Trial notes on a computed two-helix binder for a RinA-family phage regulator

The target is a phage transcriptional regulator of the RinA family, from Bacillota; the sequence may be one domain of it. RinA-type proteins are known for switching on late phage genes.

Target sequence: MVKTGTVHTEILKSLVNEFLSYSYWQRQKSELEEDLAILEERMYELSGISYDGIPQKNRKQNQESRLIQLITDKEKIEERLRFIQSKEDFVKEMMDIMSENDQEFIMKSLIYRSAYDTNDSIGMKSSITESGVRYKINTIISRTFEEYLTKETKKGGKVEQTAG

The starting design is a minibinder of 82 residues.

Starting design: MSERERRGESSEELNEELKELWREFLELALEVLERMEEEGGEDREELEEIVKIIKQGSDWSRENILEAIEELREVLEEMKRR

Folding the sequences together gives this model.
Amino acid sequence: MVKTGTVHTEILKSLVNEFLSYSYWQRQKSELEEDLAILEERMYELSGISYDGIPQKNRKQNQESRLIQLITDKEKIEERLRFIQSKEDFVKEMMDIMSENDQEFIMKSLIYRSAYDTNDSIGMKSSITESGVRYKINTIISRTFEEYLTKETKKGGKVEQTAG
Amino acid sequence: MSERERRGESSEELNEELKELWREFLELALEVLERMEEEGGEDREELEEIVKIIKQGSDWSRENILEAIEELREVLEEMKRR
Repeated sequence: MVKTGTVHTEILKSLVNEFLSYSYWQRQKSELEEDLAILEERMYELSGISYDGIPQKNRKQNQESRLIQLITDKEKIEERLRFIQSKEDFVKEMMDIMSENDQEFIMKSLIYRSAYDTNDSIGMKSSITESGVRYKINTIISRTFEEYLTKETKKGGKVEQTAG
Repeated sequence: MSERERRGESSEELNEELKELWREFLELALEVLERMEEEGGEDREELEEIVKIIKQGSDWSRENILEAIEELREVLEEMKRR
């Protein structure tokens, strides 16, 4: 018989994956921020060339097409940065709920987990078994998630919009 | 009304929209789980569909989250009718 435990497991896997991928997204964000800075410099250079007032017929058409492409590329980068920021904010908000001991464990077991780490190697450093590591991760994340959903850390403080 | 539609569309407003959608998705998924645990009447096909919806929303695309929210709301309405 299929049980509700499968649904719970899927929710939990999704939550844990956000912590596992956090460092990857931070690196992607840094790369995109560099790309954005380079792109904005190119857009500034094109605007300065247009302001020189030295008209060349073919040049004007090429400049407009190039500027449109740069605007499009900028919008894609900005959309991706917003996506990454939302994912980072979620992890940070979850971490803020945790105790210091739980934060330290999640940092070591998930956020700073290397490609060579296993639950067994992490457990050896903490004097617990591989299954103990898995159990501890699941317990911390599940408890934190329940608190995250009941807290009004973001909505209650800001969305008291008409004090209703 | 304007907050609900977010017509001001600054970069910050779009970021807050995605975070709010993610939170709503997670709340609905948990509510579905709680009702399943209370009632326990779902068959295998229904459980597999719910798992599929949760996987879809976990992709964090705005389109996928919105679709998952709508589907979870439909699941909850069907559960209330039982």

Every structure and every effect below is computed by a structure prediction model judging the interface, not measured, so whether any of these designs really binds is unknown.

In the model, the first binder helix does most of the touching. Its Leu14, Leu18 and Trp22 meet the target's Arg82, Phe83 and Phe90, Leu26 sits against the target's Phe90 and Phe145, and Leu33 reaches the target's Val7, His8 and Ile11. The second helix lies along the start of the target, with Val51 and Lys55 beside the target's Glu10. In the loop after it, Trp60 rests among the target's Glu18, Phe83, Ser86, Lys87 and Phe90.

Trial 1 makes the substitution glutamate 16 to arginine, in the first helix. The glutamate has no steady contact with the target. The substitution is computed to be unfavorable, and the starting design remains the best design so far. The model no longer commits to one way of docking, and the contacts do not explain why.

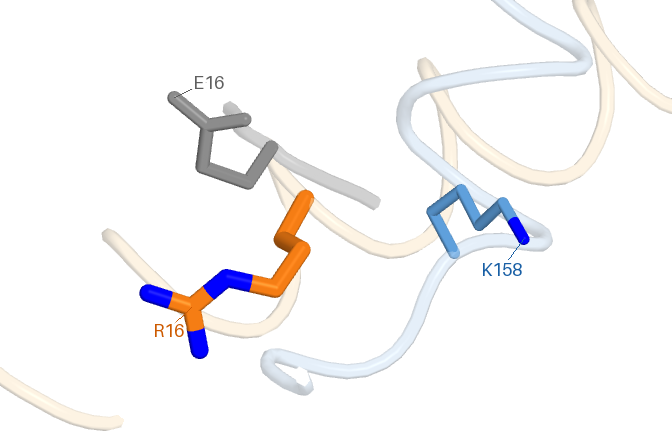
Glutamate 16 to arginine, with the old side chain in gray, the new one in orange and the target's Lys158 in blue. Dashes in these pictures mark polar contacts in a single prediction; a bond that most other predictions lack is treated as absent in the text.

Trial 2 takes leucine 26 to serine. This leucine, midway along the first helix, lies against the target's Phe90 and Phe145. The change is predicted to be very harmful and is dropped. No trustworthy placement of the binder remains. A likely reason is that serine, small and polar, cannot replace leucine's greasy bulk beside two aromatic rings.

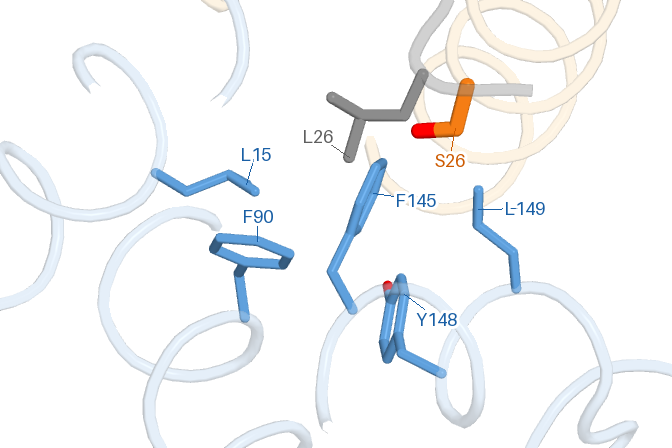
Leucine 26 to serine, laid onto the earlier design's pose, near the target's Phe90 and Phe145.

Trial 3 combines two substitutions in the first helix: leucine 18 to arginine and leucine 30 to serine. Leu18 touches the target's Phe83 and Ser86, while Leu30 only grazes the target's Leu149. Together they are computed to be favorable, and the pair becomes the best design so far. The binder shifts in its seat. Arg18 still covers Phe83 and Ser86, and Ser30 lightly meets the target's Ile11 and Phe145. Arginine's long chain probably lets it keep the old contacts, but the trial cannot say which substitution helps.

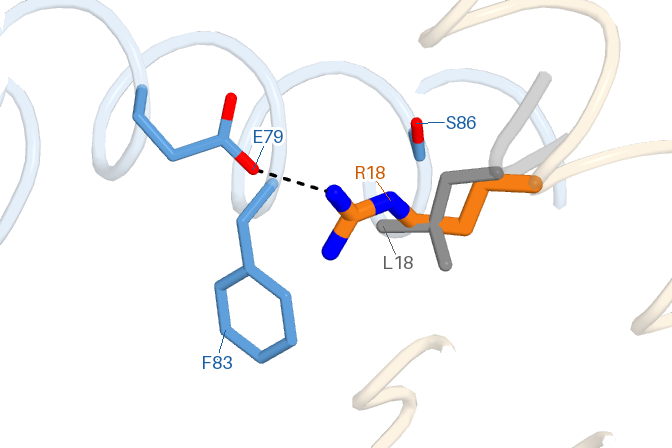
Leucine 18 to arginine, beside the target's Glu79, Phe83 and Ser86.

Trial 4 also pairs two: glutamate 27 to arginine and leucine 33 to isoleucine. Glu27 sits against the target's Leu149, and Leu33 against the target's His8 and Ile11. The pair is predicted to be severely harmful, so neither is kept. The model loses its grip on where the binder sits, which leaves no new contacts to read and no way to divide the blame.

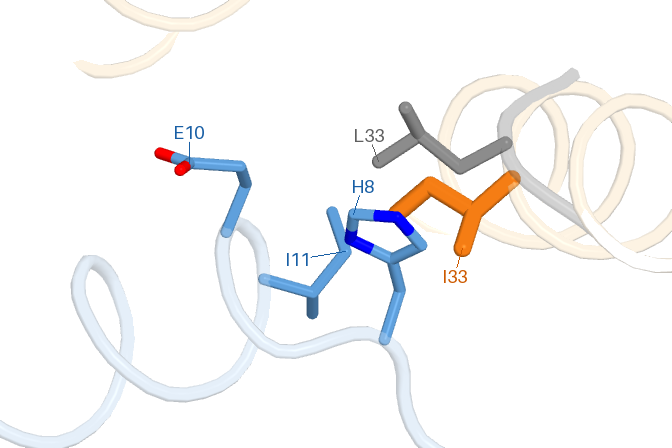
Leucine 33 to isoleucine, laid onto the earlier design's pose, near the target's His8, Glu10 and Ile11.

Trial 5 changes arginine 23 to alanine and glutamate 37 to proline. The side chain of Arg23 hydrogen-bonds to the backbone of the target's Tyr148 and Leu149 and lies against both residues; Glu37 makes only slight contact with the target's Lys3 and His8. This combination is computed to be highly unfavorable, and the best design so far stands. Binding is no longer placed with any certainty. Alanine cannot make the arginine's hydrogen bonds, and proline tends to disrupt a helix, so either could be responsible.

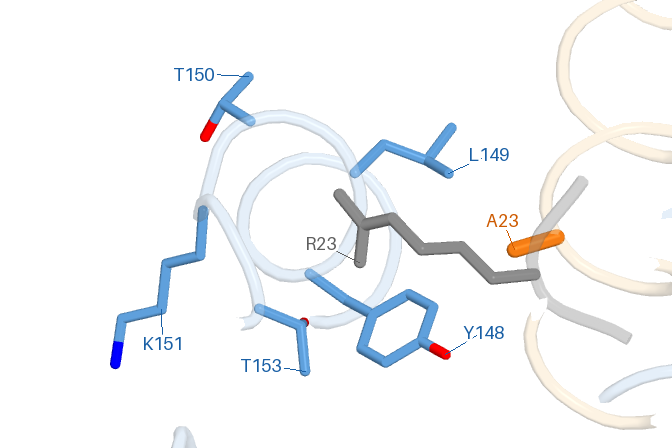
Arginine 23 to alanine, laid onto the earlier design's pose, near the target's Tyr148 and Leu149.

Trial 6 replaces leucine 33 with glycine, removing the side chain that meets the target's His8 and Ile11. It is predicted to be harmful and is not carried forward. Gly33 just brushes the target's Val7, and the binder moves. Lys19 now meets the target's Tyr148, Trp22 its Phe145 and Leu26 its Ile11, but Arg18 loses Phe83 and Ser86, and Lys19 loses Asp89. In this background, the new contacts probably do not make up for those lost.

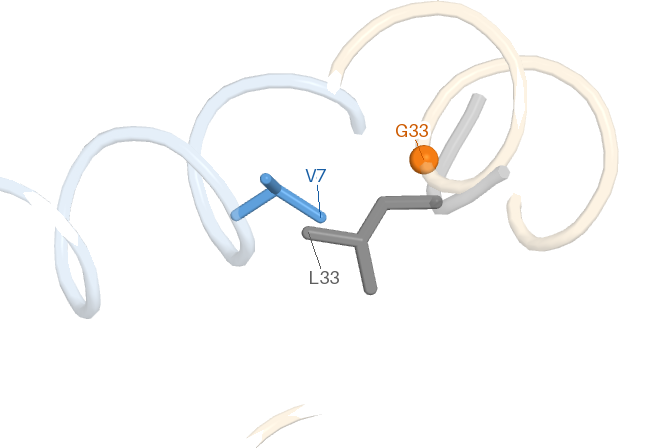
Leucine 33 to glycine, with the old binder laid onto the new pose, near the target's Val7.

Trial 7 tests glutamate 27 to arginine by itself. The glutamate again starts out against the target's Leu149. Alone, the substitution is computed to be favorable, and it joins the best design so far. Arg27 touches Leu149 only lightly, so the contacts do not account for the gain. The result does suggest that isoleucine 33, or its combination with Arg27, was the trouble in trial 4.

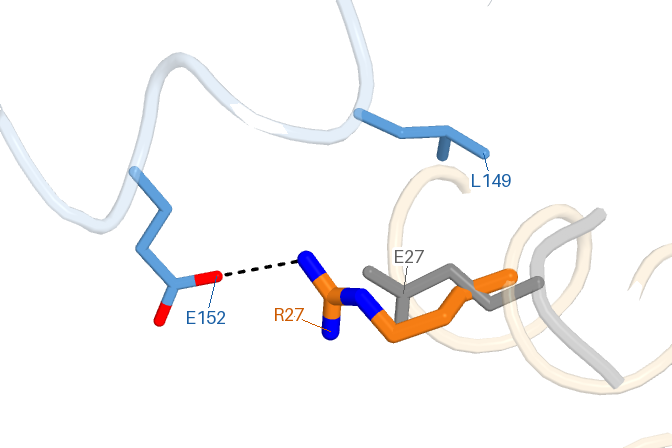
Glutamate 27 to arginine, beside the target's Leu149 and Glu152.

Trial 8 returns to leucine 33 to glycine, now with Arg27 in place. Leu33 still touches the target's His8 and Ile11. The outcome is predicted to be far more harmful than helpful, a large loss, and Leu33 stays. The model finds no dependable arrangement this time. Losing a greasy side chain beside Ile11 is a plausible cause.

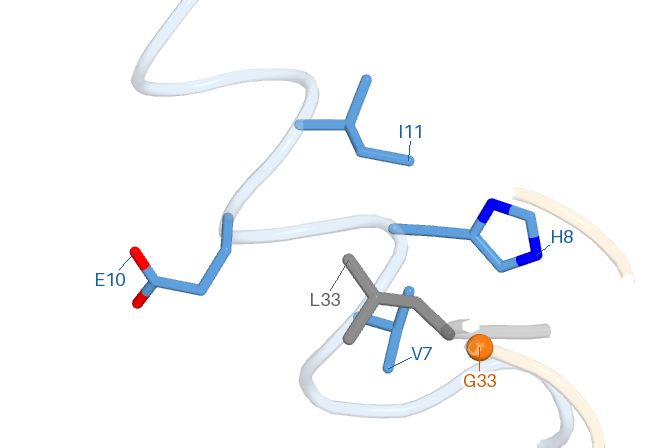
Leucine 33 to glycine, near the target's Val7, His8, Glu10 and Ile11.

Trial 9 moves to the beginning of the chain, with glutamate 3 to alanine. Glu3 has no lasting contact with the target. The substitution is predicted to be harmless, with no real change either way, and it is not adopted. Ala3 has no lasting contact either, which fits a position away from the interface.

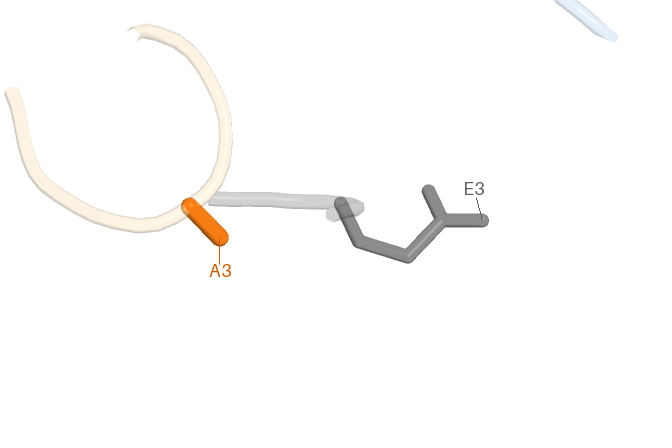
Glutamate 3 to alanine, with the old binder laid onto the new pose and no target residue close enough to be drawn.

Trial 10 shortens an acidic side chain: glutamate 34 to aspartate. The glutamate, next to Leu33, makes no steady contact with the target. The change is computed to be favorable and enters the best design so far. Asp34 hydrogen-bonds to the target's His8, while the binder's Glu37 gains contact with the target's Met1 and Lys3 and a salt bridge with Lys3. The shorter acid probably fits better beside His8.

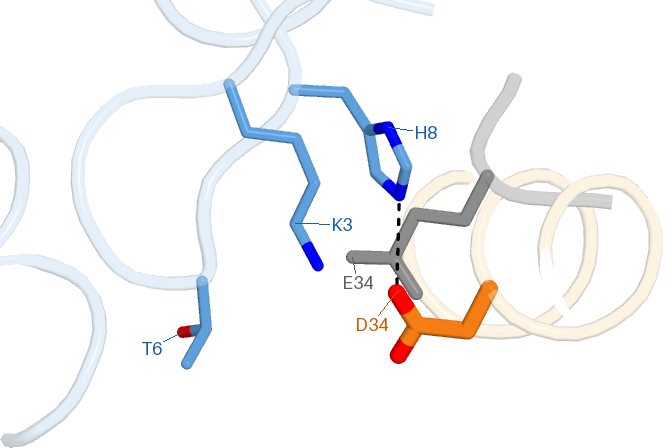
Glutamate 34 to aspartate, near the target's Lys3, Thr6 and His8.

Trial 11 cuts tryptophan 60 to alanine. In the loop, Trp60 hydrogen-bonds to the target's Glu18 and is surrounded by Glu18, Phe83, Ser86, Lys87 and Phe90. Its removal is predicted to be extremely harmful, and the tryptophan is kept. Ala60 holds on to nothing, and the binder shifts. Ile54 gains the target's Ile11, but Asn15 loses its hydrogen bond to the backbone of Ser86, and Arg18 loses its contact with Ser86 and its salt bridge with Glu79. Alanine is likely too small to fill the space of a large aromatic ring.

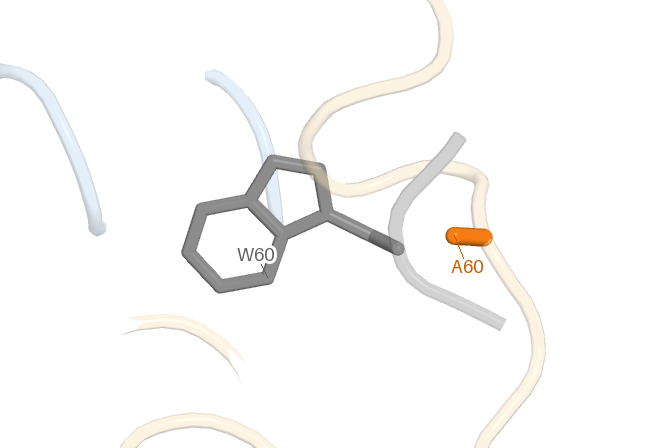
Tryptophan 60 to alanine, with the old binder laid onto the new pose and no target residue close enough to be drawn.

Trial 12 puts aspartate in place of arginine 23. Here the arginine's side chain hydrogen-bonds to the backbone of the target's Tyr148, Leu149 and Glu152, and it lies against Tyr148 and Glu152. The swap is computed to be severely unfavorable and goes no further. The model cannot place the binder reliably. Aspartate is shorter and oppositely charged, so it probably cannot take over these contacts and may be repelled by Glu152.

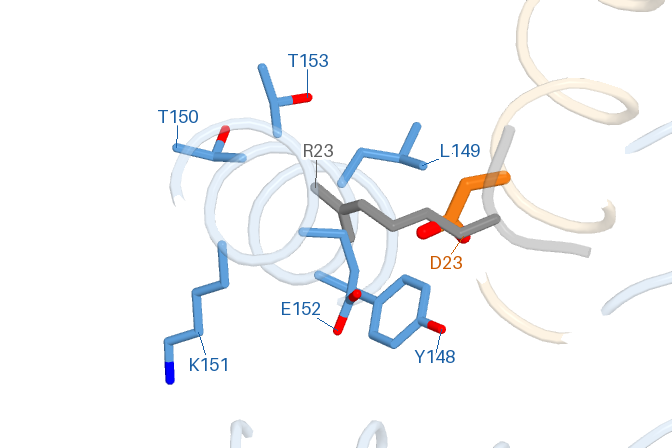
Arginine 23 to aspartate, near the target's Tyr148, Leu149 and Glu152.

Trial 13 repeats leucine 33 to glycine, now with Asp34 alongside. As before, the leucine touches the target's His8 and Ile11. In this setting the substitution is predicted to be helpful, and it becomes part of the best design so far. Gly33 only skims Val7 and His8. Ser30 now meets the target's Phe145, and Asp34 gains a salt bridge with Lys3 and a backbone hydrogen bond to His8, while Glu37 gives up Met1 and Lys3. Perhaps the small glycine lets Asp34 come closer, an option absent when residue 34 was glutamate.

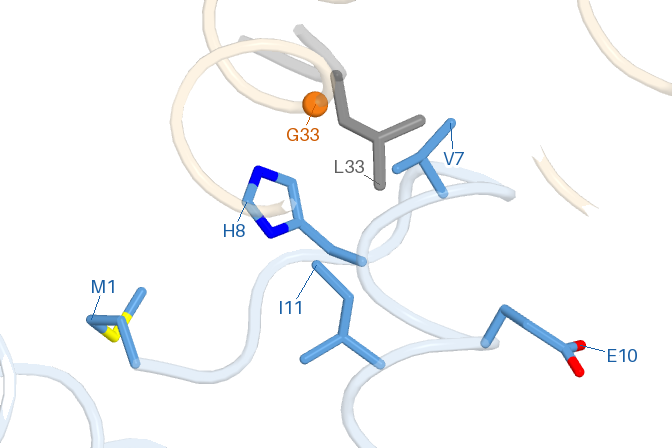
Leucine 33 to glycine beside Asp34, near the target's Met1, Val7, His8 and Ile11.

Trial 14 enlarges leucine 47 to phenylalanine. In the second helix, Leu47 lightly touches the target's Thr6 and Val7. The substitution is computed to be strongly unfavorable, and the leucine remains. Phe47 presses more firmly on Thr6, but the binder shifts and Asp34 loses its salt bridge with Lys3. The extra bulk probably pushes the helix out of place.

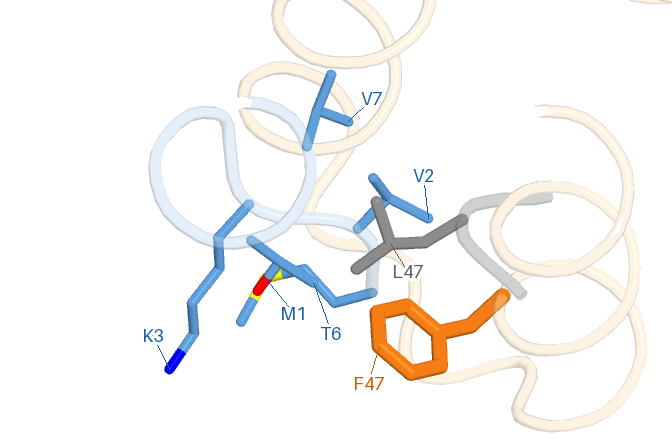
Leucine 47 to phenylalanine, near the target's Lys3, Thr6 and Val7.

Trial 15 exchanges lysine 55 for tyrosine. Lys55, also in the second helix, lies against the target's Glu10. The exchange is predicted to be deeply harmful and is set aside. No settled docking survives. Tyrosine lacks the positive charge that suits an acidic neighbor, which may be the cause.

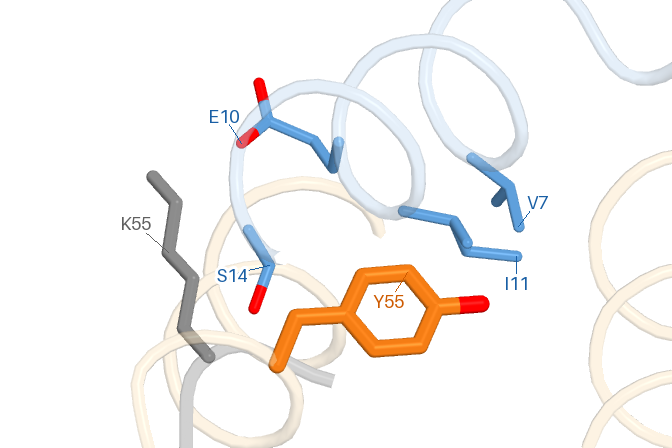
Lysine 55 to tyrosine, near the target's Val7, Glu10, Ile11 and Ser14.

Trial 16 comes back to leucine 26, this time going to aspartate. The leucine now touches the target's Leu15, Phe90 and Phe145. The result is computed to be drastically unfavorable, and the leucine stays. The docking again becomes uncertain. A charged side chain is likely a poor match for such greasy surroundings, in keeping with the serine result.

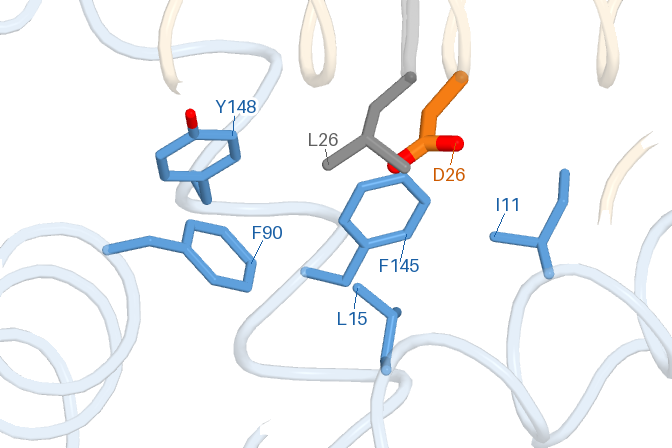
Leucine 26 to aspartate, laid onto the earlier design's pose, near the target's Leu15, Phe90 and Phe145.

The overall best is therefore the design from trial 13, carrying Arg18, Arg27, Ser30, Gly33 and Asp34. Its predicted interface is far better than the starting one, and the model places it with confidence.

Final design: MSERERRGESSEELNEERKELWREFLRLASEVGDRMEEEGGEDREELEEIVKIIKQGSDWSRENILEAIEELREVLEEMKRR

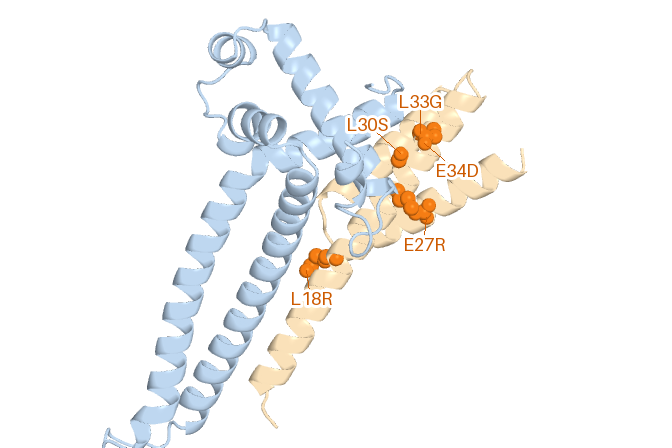
The whole final complex, with the target in pale blue, the binder in pale orange and the side chains that differ from the start as orange spheres.

Taken together, the predictions favor a binder that keeps a few anchors and adjusts the residues around them. Position 26 needs a greasy side chain for the target's Leu15, Phe90 and Phe145; both polar replacements fail. Position 60 favors a large aromatic among Glu18, Phe83 and Phe90, and alanine there is costly. Position 23 favors arginine, which reaches the backbone around Tyr148 and Leu149; aspartate fails alone, and alanine fails alongside a proline. On the second helix, lysine at 55 suits Glu10 better than tyrosine does, and leucine at 47 is preferred to bulkier phenylalanine.

Elsewhere the advice is more conditional. Arginine at 18 and serine at 30 are favored as a pair, with their separate shares unknown. Arginine at 27 is favored by itself, for reasons the contacts do not show. Aspartate at 34 suits His8 and Lys3, and glycine at 33 is favored only once that aspartate is present; isoleucine at 33 looks doubtful, though it was tried only together with Arg27. Arginine at 16 is best avoided, while position 3 appears free to vary. The wider lesson is to protect the anchors and to retest a neighboring position when its surroundings change.